The starting design was a 64-residue helical minibinder that lay with its second and third helices against the bacterial addiction module toxin RelE, while the loop after its first helix met one end of the site.

Target sequence: MKQIRKLVFYKTYFFEFFERQEKKVKEKIDFGLYLLQYVNQLPGKYVGSTKEKNLFYLRIKQGSDIYRIFFCYDEDKIVVIMNGLTKKSQKIPENEIDKAISIKKQYFDEK

Starting binder sequence: DEKEKIKEKLMASVEELIEEIQSETAREQAREYIEILLEQGYEEDEIEEFVVEFLKEQIKKSYQ

Predicted starting complex, target first:
Amino acid sequence: MKQIRKLVFYKTYFFEFFERQEKKVKEKIDFGLYLLQYVNQLPGKYVGSTKEKNLFYLRIKQGSDIYRIFFCYDEDKIVVIMNGLTKKSQKIPENEIDKAISIKKQYFDEK
Amino acid sequence: DEKEKIKEKLMASVEELIEEIQSETAREQAREYIEILLEQGYEEDEIEEFVVEFLKEQIKKSYQ
């Protein structure tokens, strides 16, 4: 099976969060990112959309916690922007969406 | 149920690779990957190949 999308990690936003996570969480995030690179269309339980055009998130469940990894598309690349807050709520806080939008804008302004 | 039988058959075929990985999540990830690929209409032998590739990458990572 061929890789259909490439990962780009914009600056250190994602890694600053990722390095603090426990091994099991890191493994699940890695798996989700693997799926994004190799599977054409992931079901909605794995990928969610936001009100912002071209802003999505990977949904990772560990126990009762829900992690969100925000990303956007840039042609054949998946630009990993930041992690979302690990809340037990299904609703994404507005400030996290606003932060992700700001980082996405920085990426496209600088590329 | 036929989908579940295929899942179990595929899980059995990759059991040795799963056991080689030093990961608590590898078995569940293999099951999730199989389920996703089945839902997307891949054939059983294709799915086995894809899952084997995934698991071999996880094994390779564990030696780093």

All structures and binding effects described here were computed with a model, and none was measured.

In the binder's loop, Ser23 and Thr25 hydrogen-bonded to RelE's Glu27. From helix 2, Tyr33 rested on the target's helical residues Phe31, Tyr34 and Leu35, and Ile36 on its Leu35 and Tyr46. From helix 3, Phe54 also covered RelE's Phe31 and Tyr34, while Phe50 and Glu53 met its N-terminal Met1. Each mutant was compared with its parent, the best design up to that point.

The first mutant was I36L+E53D. Ile36 had touched the target's Leu35 and Tyr46, and Glu53 had hydrogen-bonded to the backbone of its Met1. Under these changes, predicted affinity moved upward, and the mutant became the parent. Leu36 sat against RelE's Pro43 and Tyr46, Asp53 only grazed its Tyr34, and the binder's Leu37 picked up Met1. Leucine may have fitted the target loop better, though neither change was tested alone.

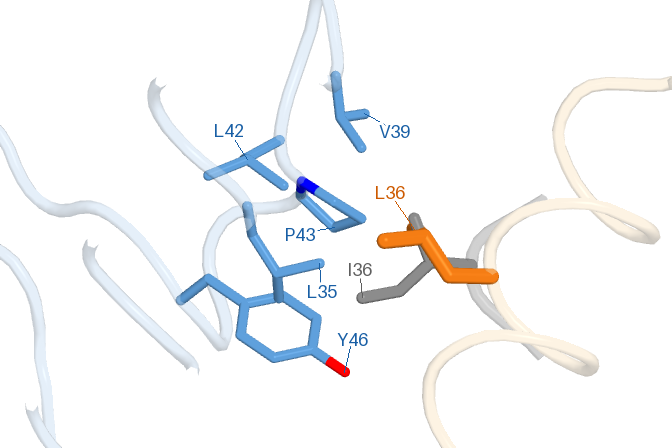
I36L is shown near RelE's Leu35, Pro43 and Tyr46, with the old side chain gray, the new one orange and target residues blue. These views use one predicted model apiece and draw its polar contacts as dashes; the text follows the consensus of the predictions, so the two can differ.

E32N+Y42R altered Glu32 in helix 2, which brushed RelE's Lys45 and Tyr46, and Tyr42 in the following loop, which lay on its Met1. Modelled affinity was greatly diminished relative to the parent. The binder could not be placed reliably, so there were no new contacts to interpret. Removing an acid and adding a base may have been costly against this lysine-rich site.

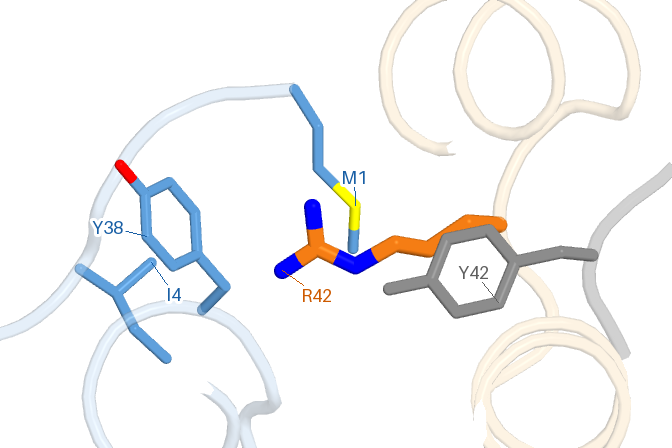
Y42R is shown with RelE's Met1, Ile4 and Tyr38.

Y33W enlarged a helix 2 ring that, in this parent, contacted the target's Phe31 and Leu35. It was predicted to reduce affinity. Tryptophan touched both, and RelE's Tyr34 as well, so lost contacts did not explain the result. Perhaps the indole was too bulky to sit comfortably.

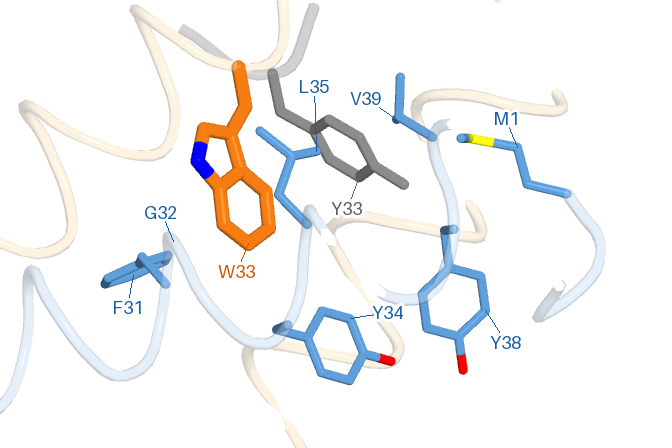
Y33W is shown among RelE's Phe31, Tyr34, Leu35 and Tyr38.

Y42K+E57D replaced the loop tyrosine on RelE's Met1 and shortened Glu57 in helix 3, which had no consistent partner. With both applied, binding was expected to weaken sharply, and again no reliable placement emerged. Both mutants that put a cation at position 42 fared badly, which cast suspicion on that substitution, but each carried a second change.

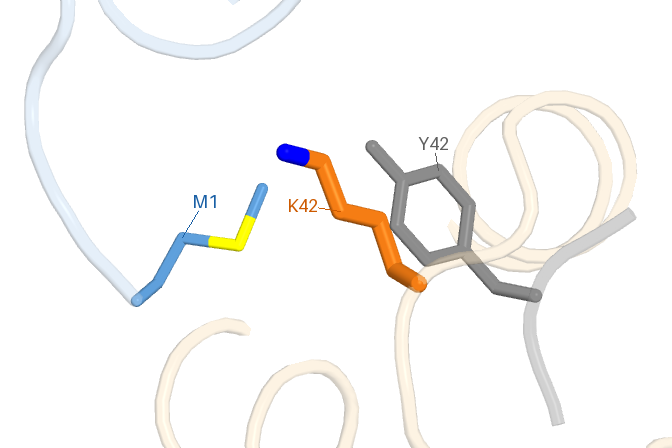
Y42K is shown beside RelE's Met1.

S23Q lengthened the loop serine that hydrogen-bonded to the target's Glu27. Computed affinity moved downward. Glutamine still leaned on Glu27 but made no hydrogen bond, suggesting that the short hydroxyl had the reach this carboxylate required.

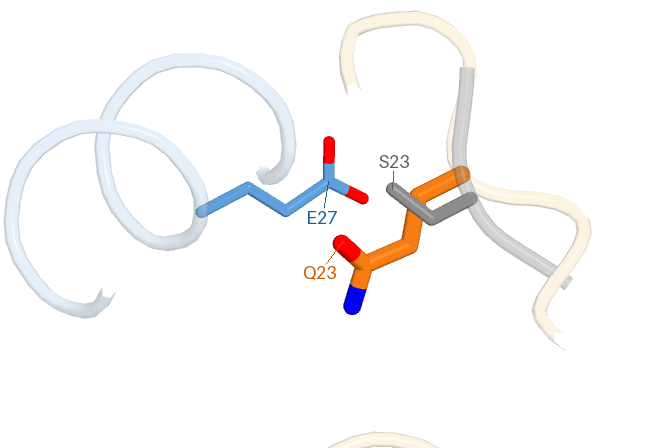
S23Q is shown beside RelE's Glu27.

E32D+F54Y shortened the acid that skimmed RelE's Lys45 and Tyr46 and added a hydroxyl to the helix 3 ring on its Phe31 and Tyr34. Predicted affinity was about retained, and the parent stayed. Asp32 formed a salt bridge with Lys45 and touched Phe31, Tyr54 kept both aromatic partners, and the binder's Glu24 settled against the target's Lys24. The added contacts brought no evident net benefit.

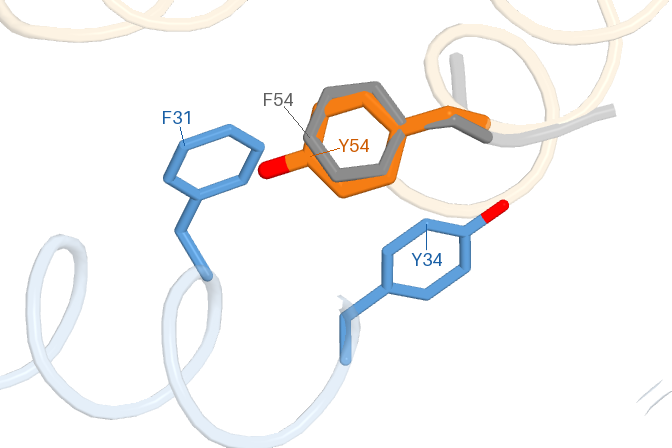
F54Y is shown with RelE's Phe31 and Tyr34.

F50R put a long, charged side chain in place of the helix 3 phenylalanine resting on RelE's Met1. It was predicted to enhance affinity greatly, and this mutant became the parent. Arg50 lay along the target's Lys2 and hydrogen-bonded to the backbone of its Tyr38. Elsewhere, the binder's Thr25 gained packing against RelE's Glu27, and Leu37 let go of Met1. A guanidinium group is a good donor to a backbone carbonyl, and that bond probably anchored helix 3 better than a ring against the chain terminus.

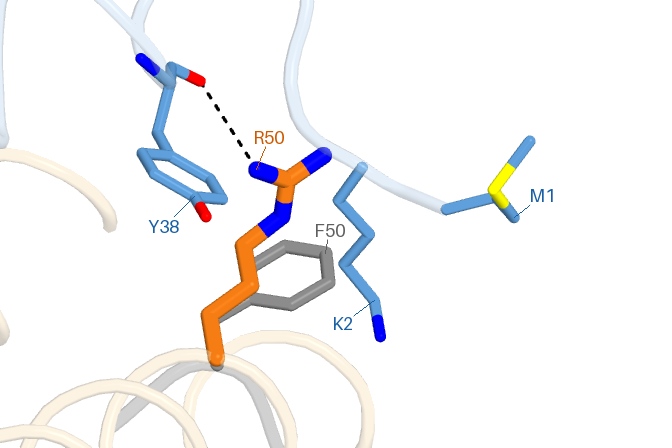
F50R is shown with RelE's Met1, Lys2 and Tyr38.

F54Y came next on its own, at the ring covering the target's Phe31 and Tyr34. Binding was expected to persist essentially unchanged, and the parent was kept. Tyrosine held the same two partners, so the ring seemed to do the work, with the hydroxyl merely tolerated.

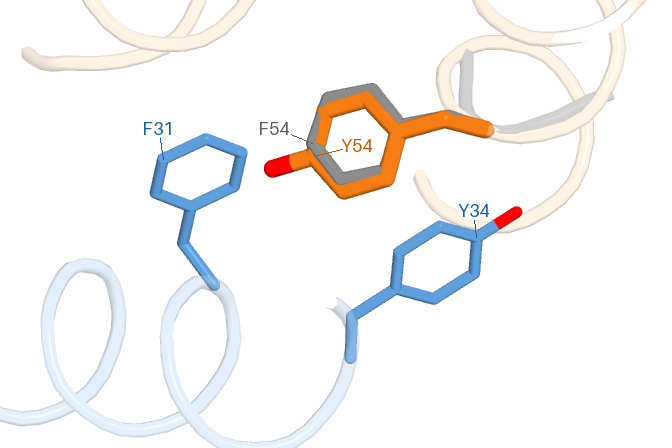
F54Y is shown against RelE's Phe31 and Tyr34.

S23R exchanged the serine bonded to RelE's Glu27 for arginine. Under this change, modelled affinity fell steeply. Arg23 found no lasting contact with the target, despite a charge complementary to Glu27. As with glutamine, the likely trouble was excess length where the loop needed a short donor.

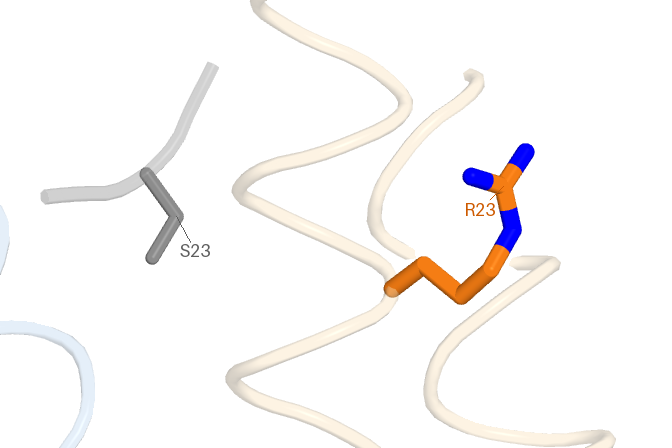
S23R is shown with the old binder laid onto the new pose and no target residue close enough to draw.

E57Y changed a helix 3 glutamate that by now rested on the target's Tyr34. Predicted affinity held near that of the parent, and the change was not carried forward. Tyr57 kept that contact and hydrogen-bonded to RelE's Asp30, which also gained a salt bridge from the binder's Lys61. Such polar bonds at an interface edge may do little more than replace bonds to water.

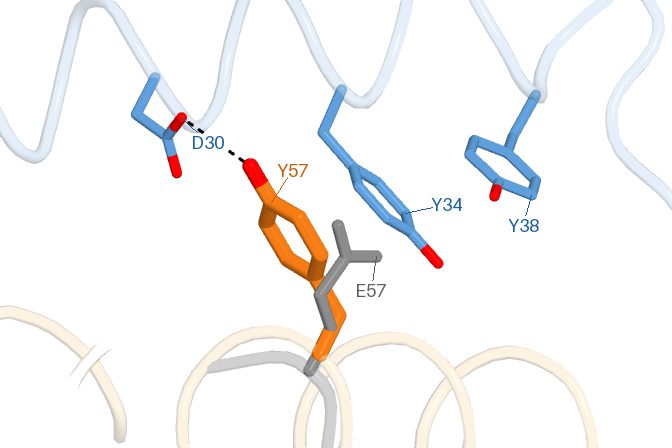
E57Y is shown with RelE's Asp30, Tyr34 and Tyr38.

Y33F+Q58F removed the hydroxyl from the ring on RelE's Phe31, Tyr34 and Leu35, and replaced a helix 3 glutamine that had no regular target contact. The pair was predicted to reduce affinity. Phe33 kept the same partners and Phe58 found none, but the binder's loop lost the bond from Ser23 to the target's Glu27 and the packing of Thr25 on its Lys24. The binder may have shifted, although neither change could be singled out.

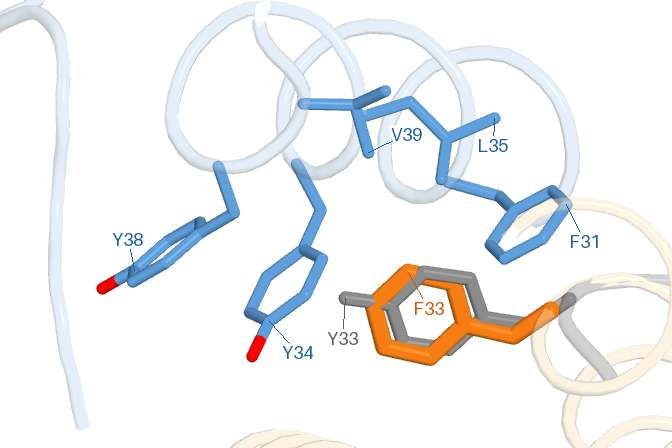
Y33F is shown among RelE's Phe31, Tyr34 and Leu35.

E19K reversed the charge of a helix 1 residue that made no stable contact with RelE. With it applied, binding was expected to stay much the same, and the parent remained. Lys19 was equally unengaged, presumably because this position lay outside the interface.

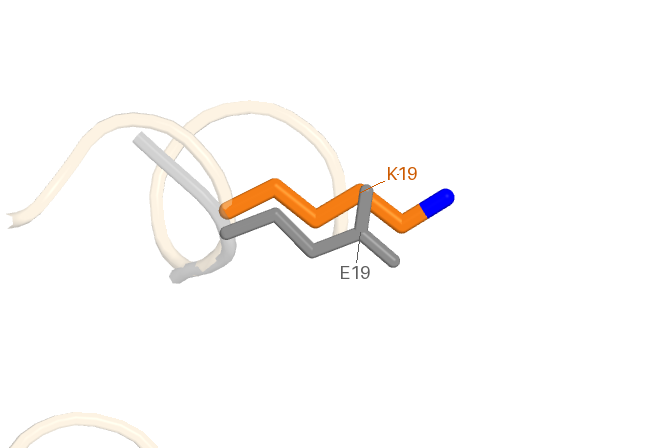
E19K is shown with no target residue near enough to draw.

R50Q put a shorter, neutral side chain in place of the arginine that engaged RelE's Lys2 and Tyr38 backbone. Computed affinity dropped a long way. Gln50 instead touched the target's Met1 and bonded to its backbone. The binder's Glu32 lost its packing and hydrogen bond with RelE's Tyr46, while Thr25 gained contact with its Lys28. A bond to the terminus was apparently a poor substitute for one to Tyr38.

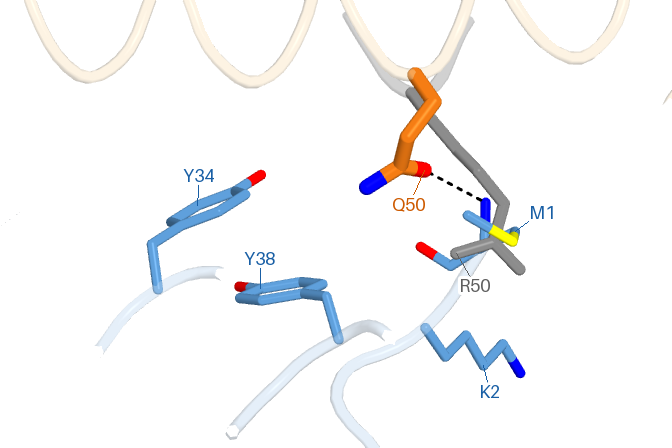
R50Q is shown with RelE's Met1, Lys2, Tyr34 and Tyr38.

Y33F+R50Q altered both the tyrosine on the target's Phe31, Tyr34 and Leu35 and the arginine at its Lys2 and Tyr38. Predicted affinity was much diminished against the parent. Phe33 preserved the ring contacts, while Gln50 lay on RelE's Met1 and hydrogen-bonded to its Tyr34. The binder's Leu37 and Tyr42 also gathered on Met1, and Glu32 again lost the target's Tyr46. Since R50Q alone caused a large drop, this said little about Y33F.

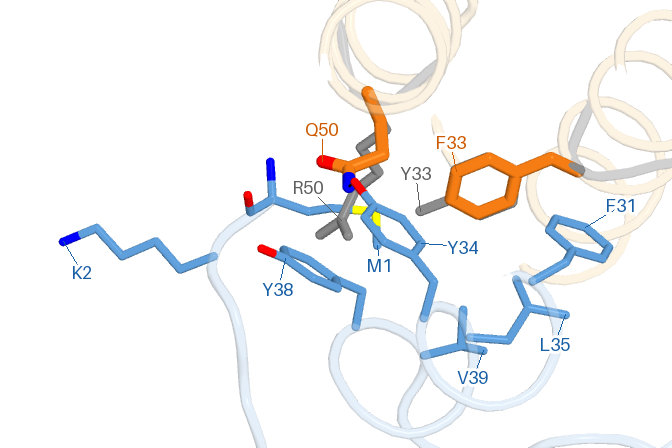
Y33F+R50Q is shown with RelE's Met1, Lys2, Phe31, Tyr34, Leu35 and Tyr38.

R50K swapped the arginine at RelE's Lys2 and Tyr38 for another cation. Compared with the parent, it was predicted to reduce affinity, though less severely than glutamine. Lys50 rested on the target's Met1 without the Tyr38 bond, and the binder's Glu24 gained a salt bridge to RelE's Lys24. Charge or length may have helped, but the full benefit appeared to need the guanidinium group.

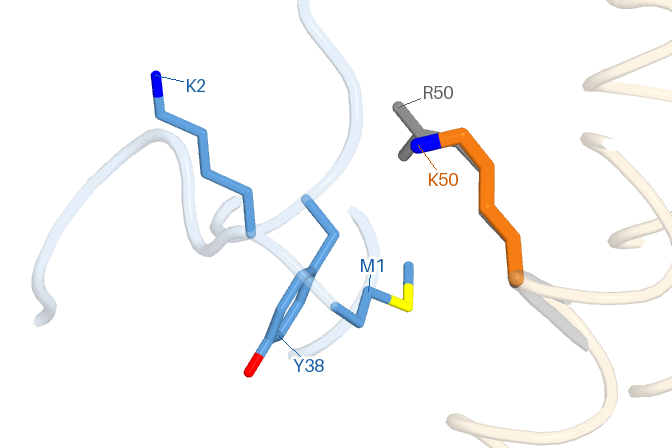
R50K is shown with RelE's Met1, Lys2 and Tyr38.

D53Y placed a ring where the helix 3 aspartate only grazed the target's Lys2 and Tyr34. Binding was expected to remain about level, and the parent was kept. Tyr53 lay against RelE's Met1 and Tyr38, suggesting that there was room for bulk here but little to gain from it.

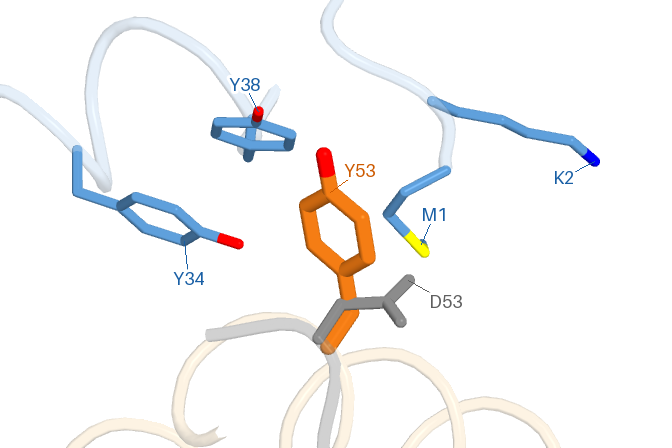
D53Y is shown with RelE's Met1, Lys2, Tyr34 and Tyr38.

The best design overall was I36L+F50R+E53D, which had a confidently modelled interface and was predicted to bind far better than the starting design.

Final binder sequence: DEKEKIKEKLMASVEELIEEIQSETAREQAREYIELLLEQGYEEDEIEERVVDFLKEQIKKSYQ

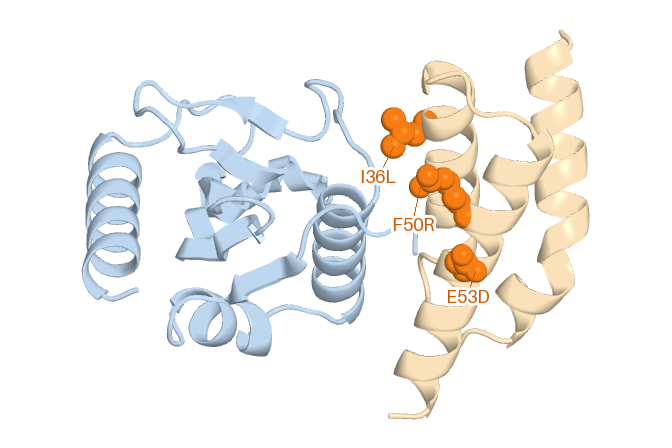
The final complex is shown with RelE pale blue, the binder pale orange and the side chains that differ from the start as orange spheres.

Taken together, the predictions favored a binder that covered RelE's Phe31, Tyr34 and Leu35 with single aromatic rings, tyrosine at position 33 and phenylalanine or tyrosine at 54. Beside these sat an aliphatic side chain at 36, reaching the target's Pro43 and Tyr46, although leucine's advantage was seen only together with E53D. Polar anchors flanked this core: a small serine at 23 bonded to the target's Glu27 and, most clearly, an arginine at 50 bonded to its Tyr38 backbone. Binder positions 19, 53 and 57 tolerated the single changes tried without profiting from them. The predictions argued against long side chains at 23, tryptophan at 33, and phenylalanine, glutamine or lysine at 50, and, less certainly, against replacing the binder's Tyr42 with a cation.